# Design review: an antibody Fv against CutA

The target is the divalent-cation tolerance protein CutA from Gammaproteobacteria.

Target sequence: MSDSDAMTDPNAVSYSNAIVVLCTAPDEASAQNLAAQVLGEKLAACVTLLPGATSLYYWEGKLEQEYEVQLLFKSNTDHQQALLTYIKQHHPYQTPELLVLPVRDGDKDYLSWLNASLL

Starting Fv, numbered sequentially along each chain: VH: QVQLVQSGAEVKKPGASVKVSCKASGYTITSHSLHWVRQAPGQGLEWMGRIGRSRGAIKYAPRLQDRVTMTRDTSTSTVYMELSSLRSEDTAVYYCARLNDDYSSYDYGFDYWGQGTTVTVSS VL: DVVMTQSPLSLPVTLGQPASISCKSSQSQLEDLAWLFINWFQQRPGQSPRRLIYKASDRVSGVPDRFSGSGSGTDFTLKISRVEAEDVGVYYCMQYFDNLYTFGQGTRLEIK

Structure prediction before any mutation:
Amino acid sequence: MSDSDAMTDPNAVSYSNAIVVLCTAPDEASAQNLAAQVLGEKLAACVTLLPGATSLYYWEGKLEQEYEVQLLFKSNTDHQQALLTYIKQHHPYQTPELLVLPVRDGDKDYLSWLNASLL
Amino acid sequence: QVQLVQSGAEVKKPGASVKVSCKASGYTITSHSLHWVRQAPGQGLEWMGRIGRSRGAIKYAPRLQDRVTMTRDTSTSTVYMELSSLRSEDTAVYYCARLNDDYSSYDYGFDYWGQGTTVTVSS
Amino acid sequence: DVVMTQSPLSLPVTLGQPASISCKSSQSQLEDLAWLFINWFQQRPGQSPRRLIYKASDRVSGVPDRFSGSGSGTDFTLKISRVEAEDVGVYYCMQYFDNLYTFGQGTRLEIK
Repeated sequence: MSDSDAMTDPNAVSYSNAIVVLCTAPDEASAQNLAAQVLGEKLAACVTLLPGATSLYYWEGKLEQEYEVQLLFKSNTDHQQALLTYIKQHHPYQTPELLVLPVRDGDKDYLSWLNASLL
Repeated sequence: QVQLVQSGAEVKKPGASVKVSCKASGYTITSHSLHWVRQAPGQGLEWMGRIGRSRGAIKYAPRLQDRVTMTRDTSTSTVYMELSSLRSEDTAVYYCARLNDDYSSYDYGFDYWGQGTTVTVSS
Repeated sequence: DVVMTQSPLSLPVTLGQPASISCKSSQSQLEDLAWLFINWFQQRPGQSPRRLIYKASDRVSGVPDRFSGSGSGTDFTLKISRVEAEDVGVYYCMQYFDNLYTFGQGTRLEIK
């Protein structure tokens, strides 16, 4: 005898269907241009641009420093693959930073707006 | 003071290649993208492509992408544009230009230009 | 591909009179944000181009205030309130879109 319905994992993390994609662009013009294209394709509900980022990294053995704009693409899991593909195709970098952050929870009215914007 | 100084005039036959240099001073050439713009006699400006900052992709105008190559030598602060399979319509003045990267004011565009390099393609 | 269409292509003007140059973009995807990506350039005879206007209406430092830019959507205009002899040359609009930089055909300004 086994009650498999009672064995639901109580430690499982439940996420909303919302995601945030982290991306950087070399300047505000390219960031705004990419954001407008993504919004026009309805692949994100909102794109937040944070200028004044400094990125430090090693490139071909040399420590590099670059000024960049941080983009935050607010979307959902239904659009995730299309969004990543689109950003990569239209990005000024050959291999752009594209990191998906799942949204654990958020304000219900905001999440409702986000999903409605992507229909 | 930012300056872009280009190599001298070239005369080429159809089917040959040309390589134009642009030597930068007054800034670090990996801090800005550098673009090439050409102008045929009596014609307007045509953007050819760019070489980006350290991580920036090289991007060519679709009409030229099969024939143009852009490279950078940071040790000499020089960018090169090479155009192959030359035709008579490639006769033009070739300019290098630096893109302004002032991210705080949304100011972008070509803020410094080289003096131009005349390339003549004739049989 | 974006096409930037200028009119007129030739603009004879009497000294001290106004001049107006139109530029129209073939893409409308940027909608009301398109003005952010519009530049105007001046090329005097025998010289390299010089940037005059960015963000459709903002003058580059050192550009005389007789030059003004305006427009939105797909339609942009460069105006010179009173043409001077030094204004002779060719004027280009340019738009950045999708990693490409597109110039208009140019407008040749001449003193009548």

All structures and changes in binding described here are computational predictions, not laboratory measurements.

## CDR-L3 and the helix around target Asn33

Light-chain p.Tyr96Asn/p.Asp98Ile is strongly disfavored by the calculation relative to the starting design. In that design, light-chain Tyr96 rests against target Ser30 and Asn33, while light-chain Asp98 lies against target Gln37 and hydrogen-bonds to His90. The variant cannot be placed reliably, so its contacts are unknown. Losing an aromatic surface and a polar partner together may unseat the loop. The starting design remains the incumbent.

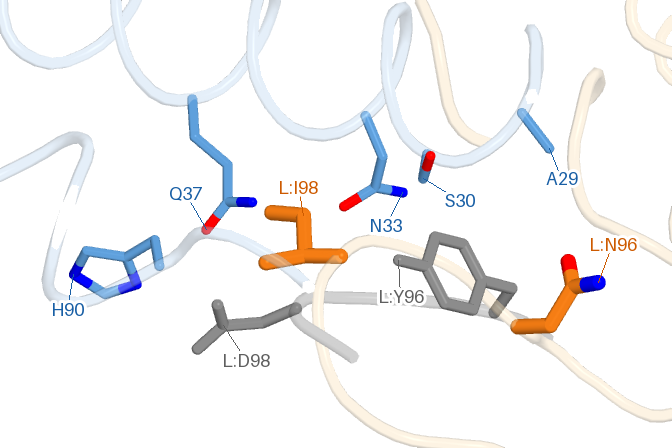
Light-chain p.Tyr96Asn/p.Asp98Ile overlaid on the starting pose, with old side chains in gray, new ones in orange, and target Ser30, Asn33, Gln37 and His90 in blue. In every panel, a dashed line is a polar contact in that particular model; some don't hold up in repeat predictions, and the text doesn't count them.

## CDR-H2 and CDR-H3 on the acidic surface

Heavy-chain p.Arg53Lys/p.Phe110Arg outperforms the incumbent in silico. In CDR-H2, Lys53 keeps the arginine's hydrogen bonds to the backbone of target Pro26 and Tyr67, although the salt bridge to Glu66 becomes a simple contact. Neither residue at heavy-chain position 110 engages the target steadily, yet contacts shift elsewhere in CDR-H3: Tyr103 leaves target Gly52 and Tyr67, and Asp101 gains backbone-to-backbone hydrogen bonds with target Glu28 and Ala29. This pairing may explain the gain, but neither substitution can be credited alone. Both are carried forward.

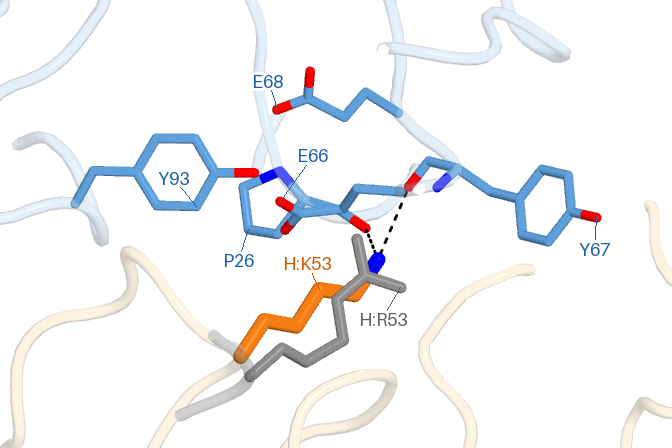
Heavy-chain p.Arg53Lys beside target Pro26, Glu66 and Tyr67.

With heavy-chain p.Asp102Leu/p.Ser104Gln, the Fv is expected to be a weaker binder. In the incumbent's CDR-H3, Asp102 touches target Asp27 and hydrogen-bonds to the backbone of Glu28, a residue that heavy-chain Ser104 also bonds to. The leucine makes no lasting contact, and the glutamine merely leans on Glu28. The short polar side chains probably supply hydrogen bonds worth more than the cost of placing an aspartate near a glutamate. Neither substitution is kept.

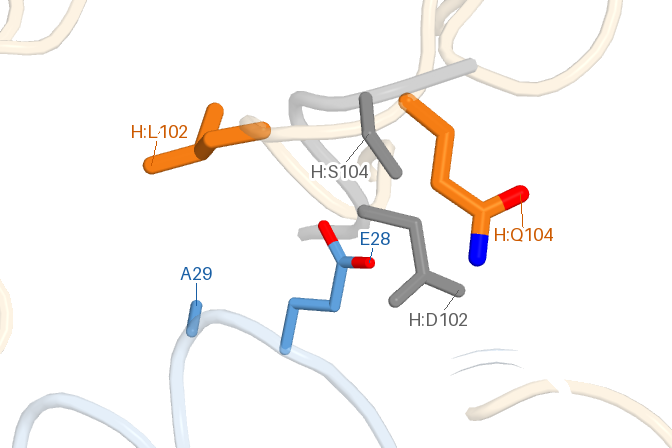
Heavy-chain p.Asp102Leu/p.Ser104Gln near target Glu28 and Ala29, with the earlier binder overlaid on the new pose.

Heavy-chain p.Arg55Lys/p.Ala57Leu is predicted to be tolerated, without benefit. Arg55 of CDR-H2 lies among target Tyr57, Trp59 and Tyr93 and forms salt bridges with Glu66 and Glu68. Lysine gives up Trp59, Glu66 and a hydrogen bond to Tyr57. Heavy-chain Leu57 preserves the backbone bond to target Pro92 and adds contact with Pro92, Tyr93 and Gln94. The losses and gains may cancel, or both may be small. The incumbent stands.

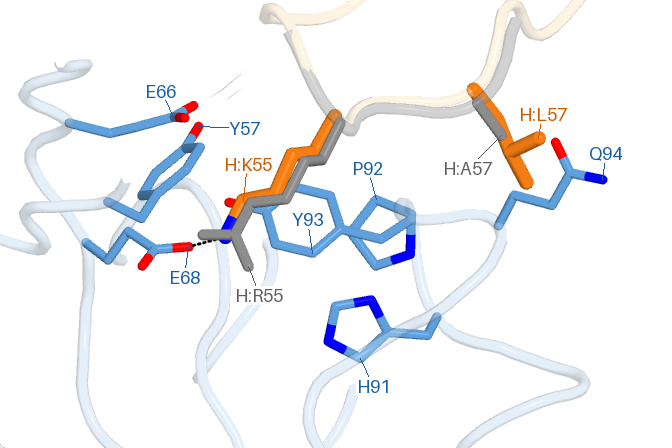
Heavy-chain p.Arg55Lys/p.Ala57Leu with target Tyr57, Glu66, Glu68, Pro92 and Tyr93.

## Heavy-chain position 102 and the surrounding loops

Heavy-chain p.Asp102His with light-chain p.Asp98Gln is much less likely to bind, by the model. The histidine stays against target Asp27 but loses the bond to the Glu28 backbone. The glutamine retains its predecessor's contacts and adds a hydrogen bond to target Gln37, so contacts alone do not explain the size of the drop. Loss of the negative charge near target His90 could contribute. The variant is set aside.

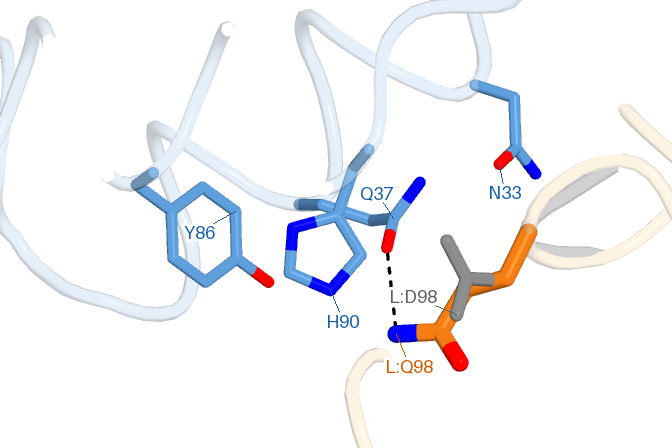
Light-chain p.Asp98Gln among target Asn33, Gln37 and His90.

Pairing heavy-chain p.Asp102Arg with light-chain p.Leu36Ser gives a variant that underperforms in silico. Arginine might seem suited to target Asp27 and Glu28, but it settles against Tyr67 and forfeits the backbone hydrogen bond. In CDR-L1, the serine loses the leucine's glancing contact with target Gln32. Hydrogen-bond geometry appears to matter more here than opposite charge, and the incumbent is unchanged.

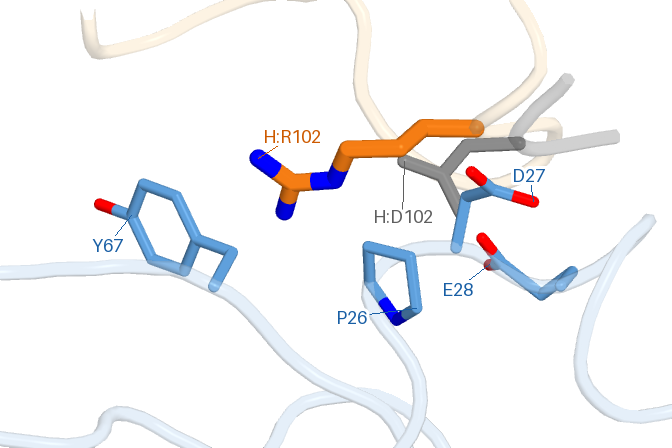
Heavy-chain p.Asp102Arg with target Asp27, Glu28 and Tyr67.

The calculation disfavors heavy-chain p.Thr30Ile/p.Asp102Phe. Position 30 in CDR-H1 only grazes the target near Glu64, with either side chain. The phenylalanine spreads across target Pro26, Asp27, Glu28, Tyr67 and Glu68, and heavy-chain Ser54 gains hydrogen bonds to target Tyr57 and Glu66. However, the aspartate's bond to Glu28 is gone, and covering acidic groups with a nonpolar ring may carry a desolvation cost. Both substitutions are dropped.

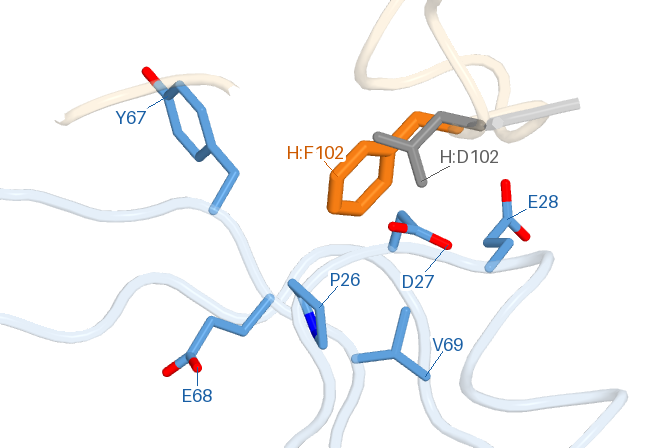
Heavy-chain p.Asp102Phe beside target Pro26, Asp27, Glu28, Tyr67 and Glu68.

## The light-chain helix contacts and the CDR-H2 flank

Light-chain p.Leu33Phe/p.Phe97Trp is predicted to be advantageous. In CDR-L1, Leu33 touches target Ala36, whereas Phe33 also reaches Leu39, and neighboring light-chain Leu30 exchanges target Ala36 for Gly40. In CDR-L3, Trp97 only brushes target Asn33 and Gln37, where Phe97 sits against Gln37. Fuller coverage of the helix's nonpolar patch is a plausible cause, though the substitutions are not tested separately. This variant becomes the incumbent.

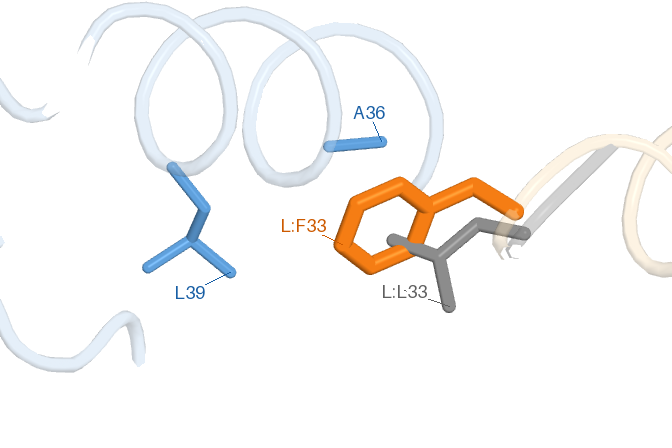
Light-chain p.Leu33Phe next to target Ala36 and Leu39.

Heavy-chain p.Ser54Val with light-chain p.Asp58Asn performs on a par with the incumbent in silico. The valine trades serine's hydrogen bond to target Glu64 for nonpolar contact with Trp59 and Glu64, apparently an even exchange. Position 58 in CDR-L2 has no persistent target contact in either form. Neither change is adopted.

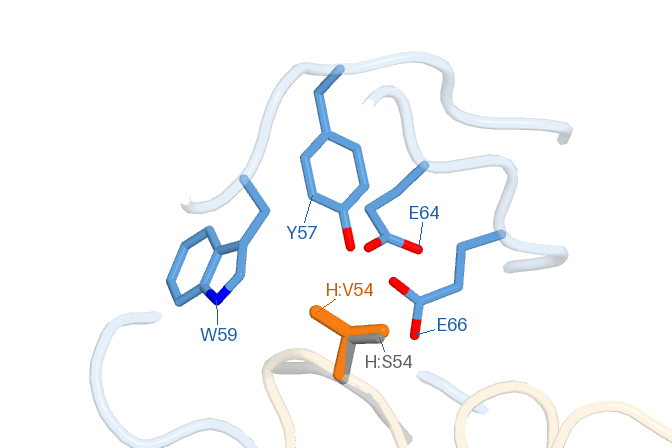
Heavy-chain p.Ser54Val near target Trp59, Glu64 and Glu66.

A variant carrying heavy-chain p.Arg50Ile and light-chain p.Trp97Ser is expected to be a weaker binder. The isoleucine in CDR-H2 loses arginine's faint contact with target Pro92. The serine still skims target Asn33 but no longer reaches Gln37, and light-chain Leu30 comes away from target Gly40. The direct losses are modest, which suggests that one or both large side chains help support the loops. The incumbent keeps both.

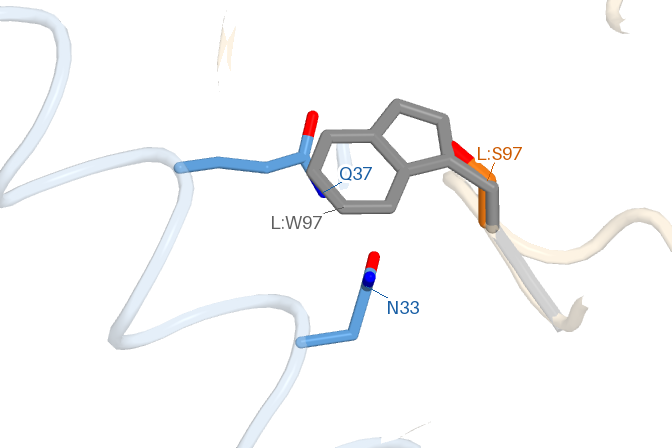
Light-chain p.Trp97Ser with target Asn33 and Gln37.

## Charged side chains across the interface

Heavy-chain p.Arg55Lys/p.Asp101Asn is neither favored nor disfavored by the calculation. The lysine again loses target Trp59, Glu66 and the Tyr57 hydrogen bond, but forms salt bridges with Glu68 and Glu97. The asparagine removes a like-charge approach to target Asp27 while preserving the backbone bonds to Glu28 and Ala29, consistent with heavy-chain position 101 acting mainly through its backbone. The incumbent is retained.

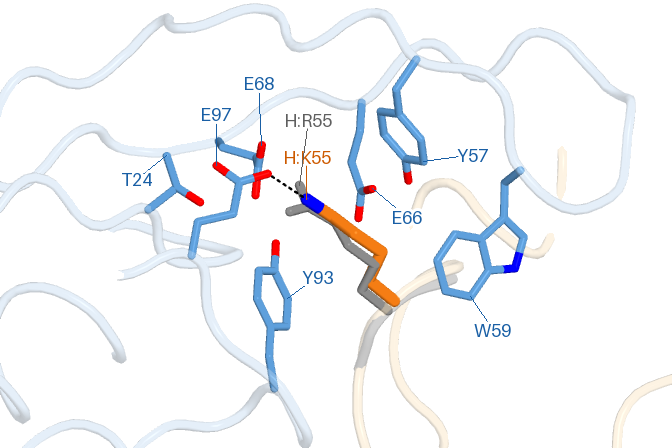
Heavy-chain p.Arg55Lys among target Tyr57, Trp59, Glu66, Glu68, Tyr93 and Glu97.

Combining heavy-chain p.Lys53Val with light-chain p.Asp98Leu is predicted to be severely damaging. The valine touches target Pro26 and Tyr93 but cannot donate lysine's hydrogen bonds. The leucine keeps the backbone bond to target Asn33 and lies against Gln37 and His90, without aspartate's hydrogen bonds to them. Light-chain Asn99 also loses contact with target Pro92. Nonpolar bulk seems a poor replacement at one or both sites, and the variant is discarded.

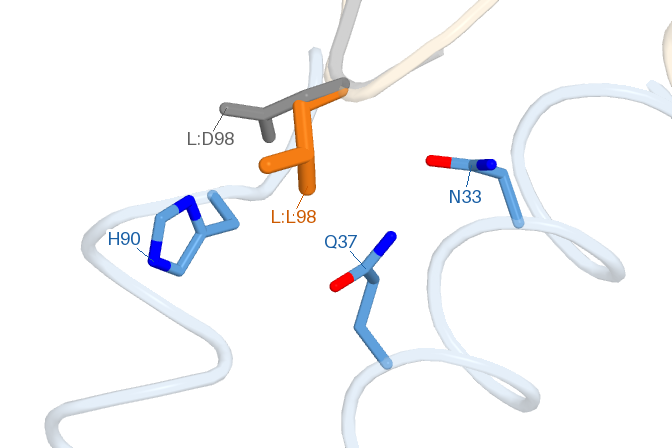
Light-chain p.Asp98Leu beside target Asn33, Gln37 and His90.

Heavy-chain p.Lys53Met with light-chain p.Leu30Gln is about as likely to bind as the incumbent, by the model. The glutamine keeps target Gly40 but releases Gln37, which light-chain Trp97 now contacts more fully. Methionine, like valine, touches target Pro26 and Tyr93 without lysine's hydrogen bonds. Those bonds therefore look dispensable, which points to light-chain Asp98 as the likelier source of the preceding drop, although valine's branched shape could also matter. The incumbent stays.

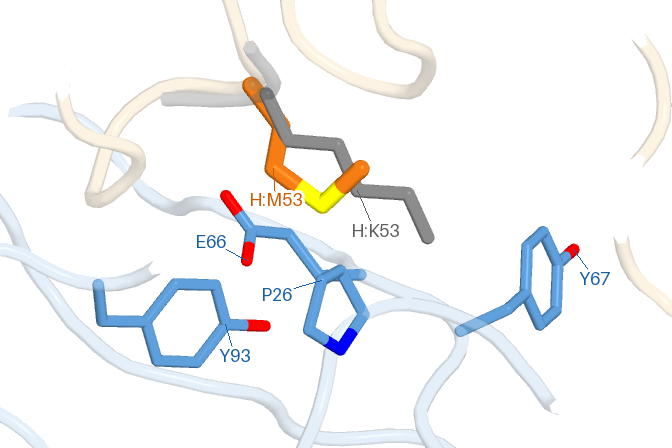
Heavy-chain p.Lys53Met with target Pro26, Glu66, Tyr67 and Tyr93.

Heavy-chain p.Asp102Ser/p.Tyr103Gln underperforms in silico. The serine scarcely reaches target Glu28, and the glutamine keeps contact with Ala29 but loses tyrosine's backbone bond to Glu28. Heavy-chain Asp101 also loses its bond to target Glu28 and its close fit against Ala29. The whole CDR-H3 segment appears to loosen, so neither substitution is carried forward.

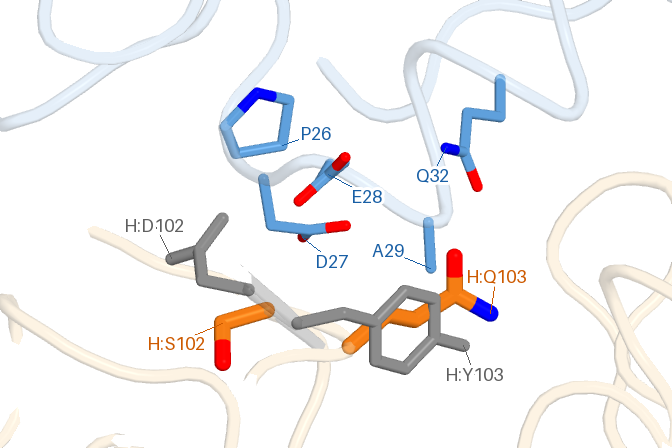
Heavy-chain p.Asp102Ser/p.Tyr103Gln near target Asp27, Glu28 and Ala29.

## The whole interface

The best design carries heavy-chain p.Arg53Lys/p.Phe110Arg and light-chain p.Leu33Phe/p.Phe97Trp. It is expected to be a much stronger binder than the starting Fv, and its interface is predicted with confidence.

Final sequence: VH: QVQLVQSGAEVKKPGASVKVSCKASGYTITSHSLHWVRQAPGQGLEWMGRIGKSRGAIKYAPRLQDRVTMTRDTSTSTVYMELSSLRSEDTAVYYCARLNDDYSSYDYGRDYWGQGTTVTVSS VL: DVVMTQSPLSLPVTLGQPASISCKSSQSQLEDFAWLFINWFQQRPGQSPRRLIYKASDRVSGVPDRFSGSGSGTDFTLKISRVEAEDVGVYYCMQYWDNLYTFGQGTRLEIK

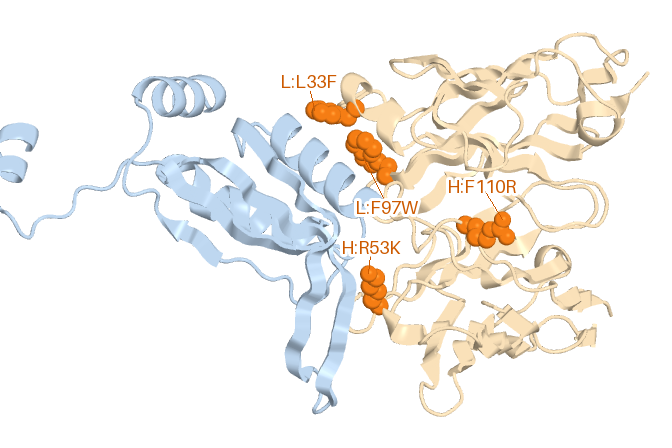
The final complex, with the target in pale blue, the binder in pale orange and side chains that differ from the start as orange spheres.

The predictions most consistently favor keeping aspartate at light-chain position 98, facing target Gln37 and His90, and at heavy-chain position 102, bonded to the target Glu28 backbone. Variants with Ile, Gln or Leu at the former all fall sharply, and those with Leu, His, Arg, Phe or Ser at the latter all decline. Each includes a second substitution, so the case rests on repetition.

Along the target helix, the predictions favor light-chain Phe33 over target Ala36 and Leu39, together with light-chain Trp97. On the acidic surface, they favor heavy-chain Lys53 with Arg110, and a CDR-H3 backbone paired with target Glu28 and Ala29. Heavy-chain position 55 accepts either arginine or lysine beside target Glu68, while neutral residues there remain untested. Heavy-chain Met53, Val54, Leu57 and Asn101 are tolerated in the combinations tried.

By the model, the moves to avoid are trading the aspartates at light-chain 98 and heavy-chain 102 for more contact area, answering target Asp27 and Glu28 with arginine at the latter site, and shrinking heavy-chain Arg50 and light-chain Trp97 together because their direct contacts look slight.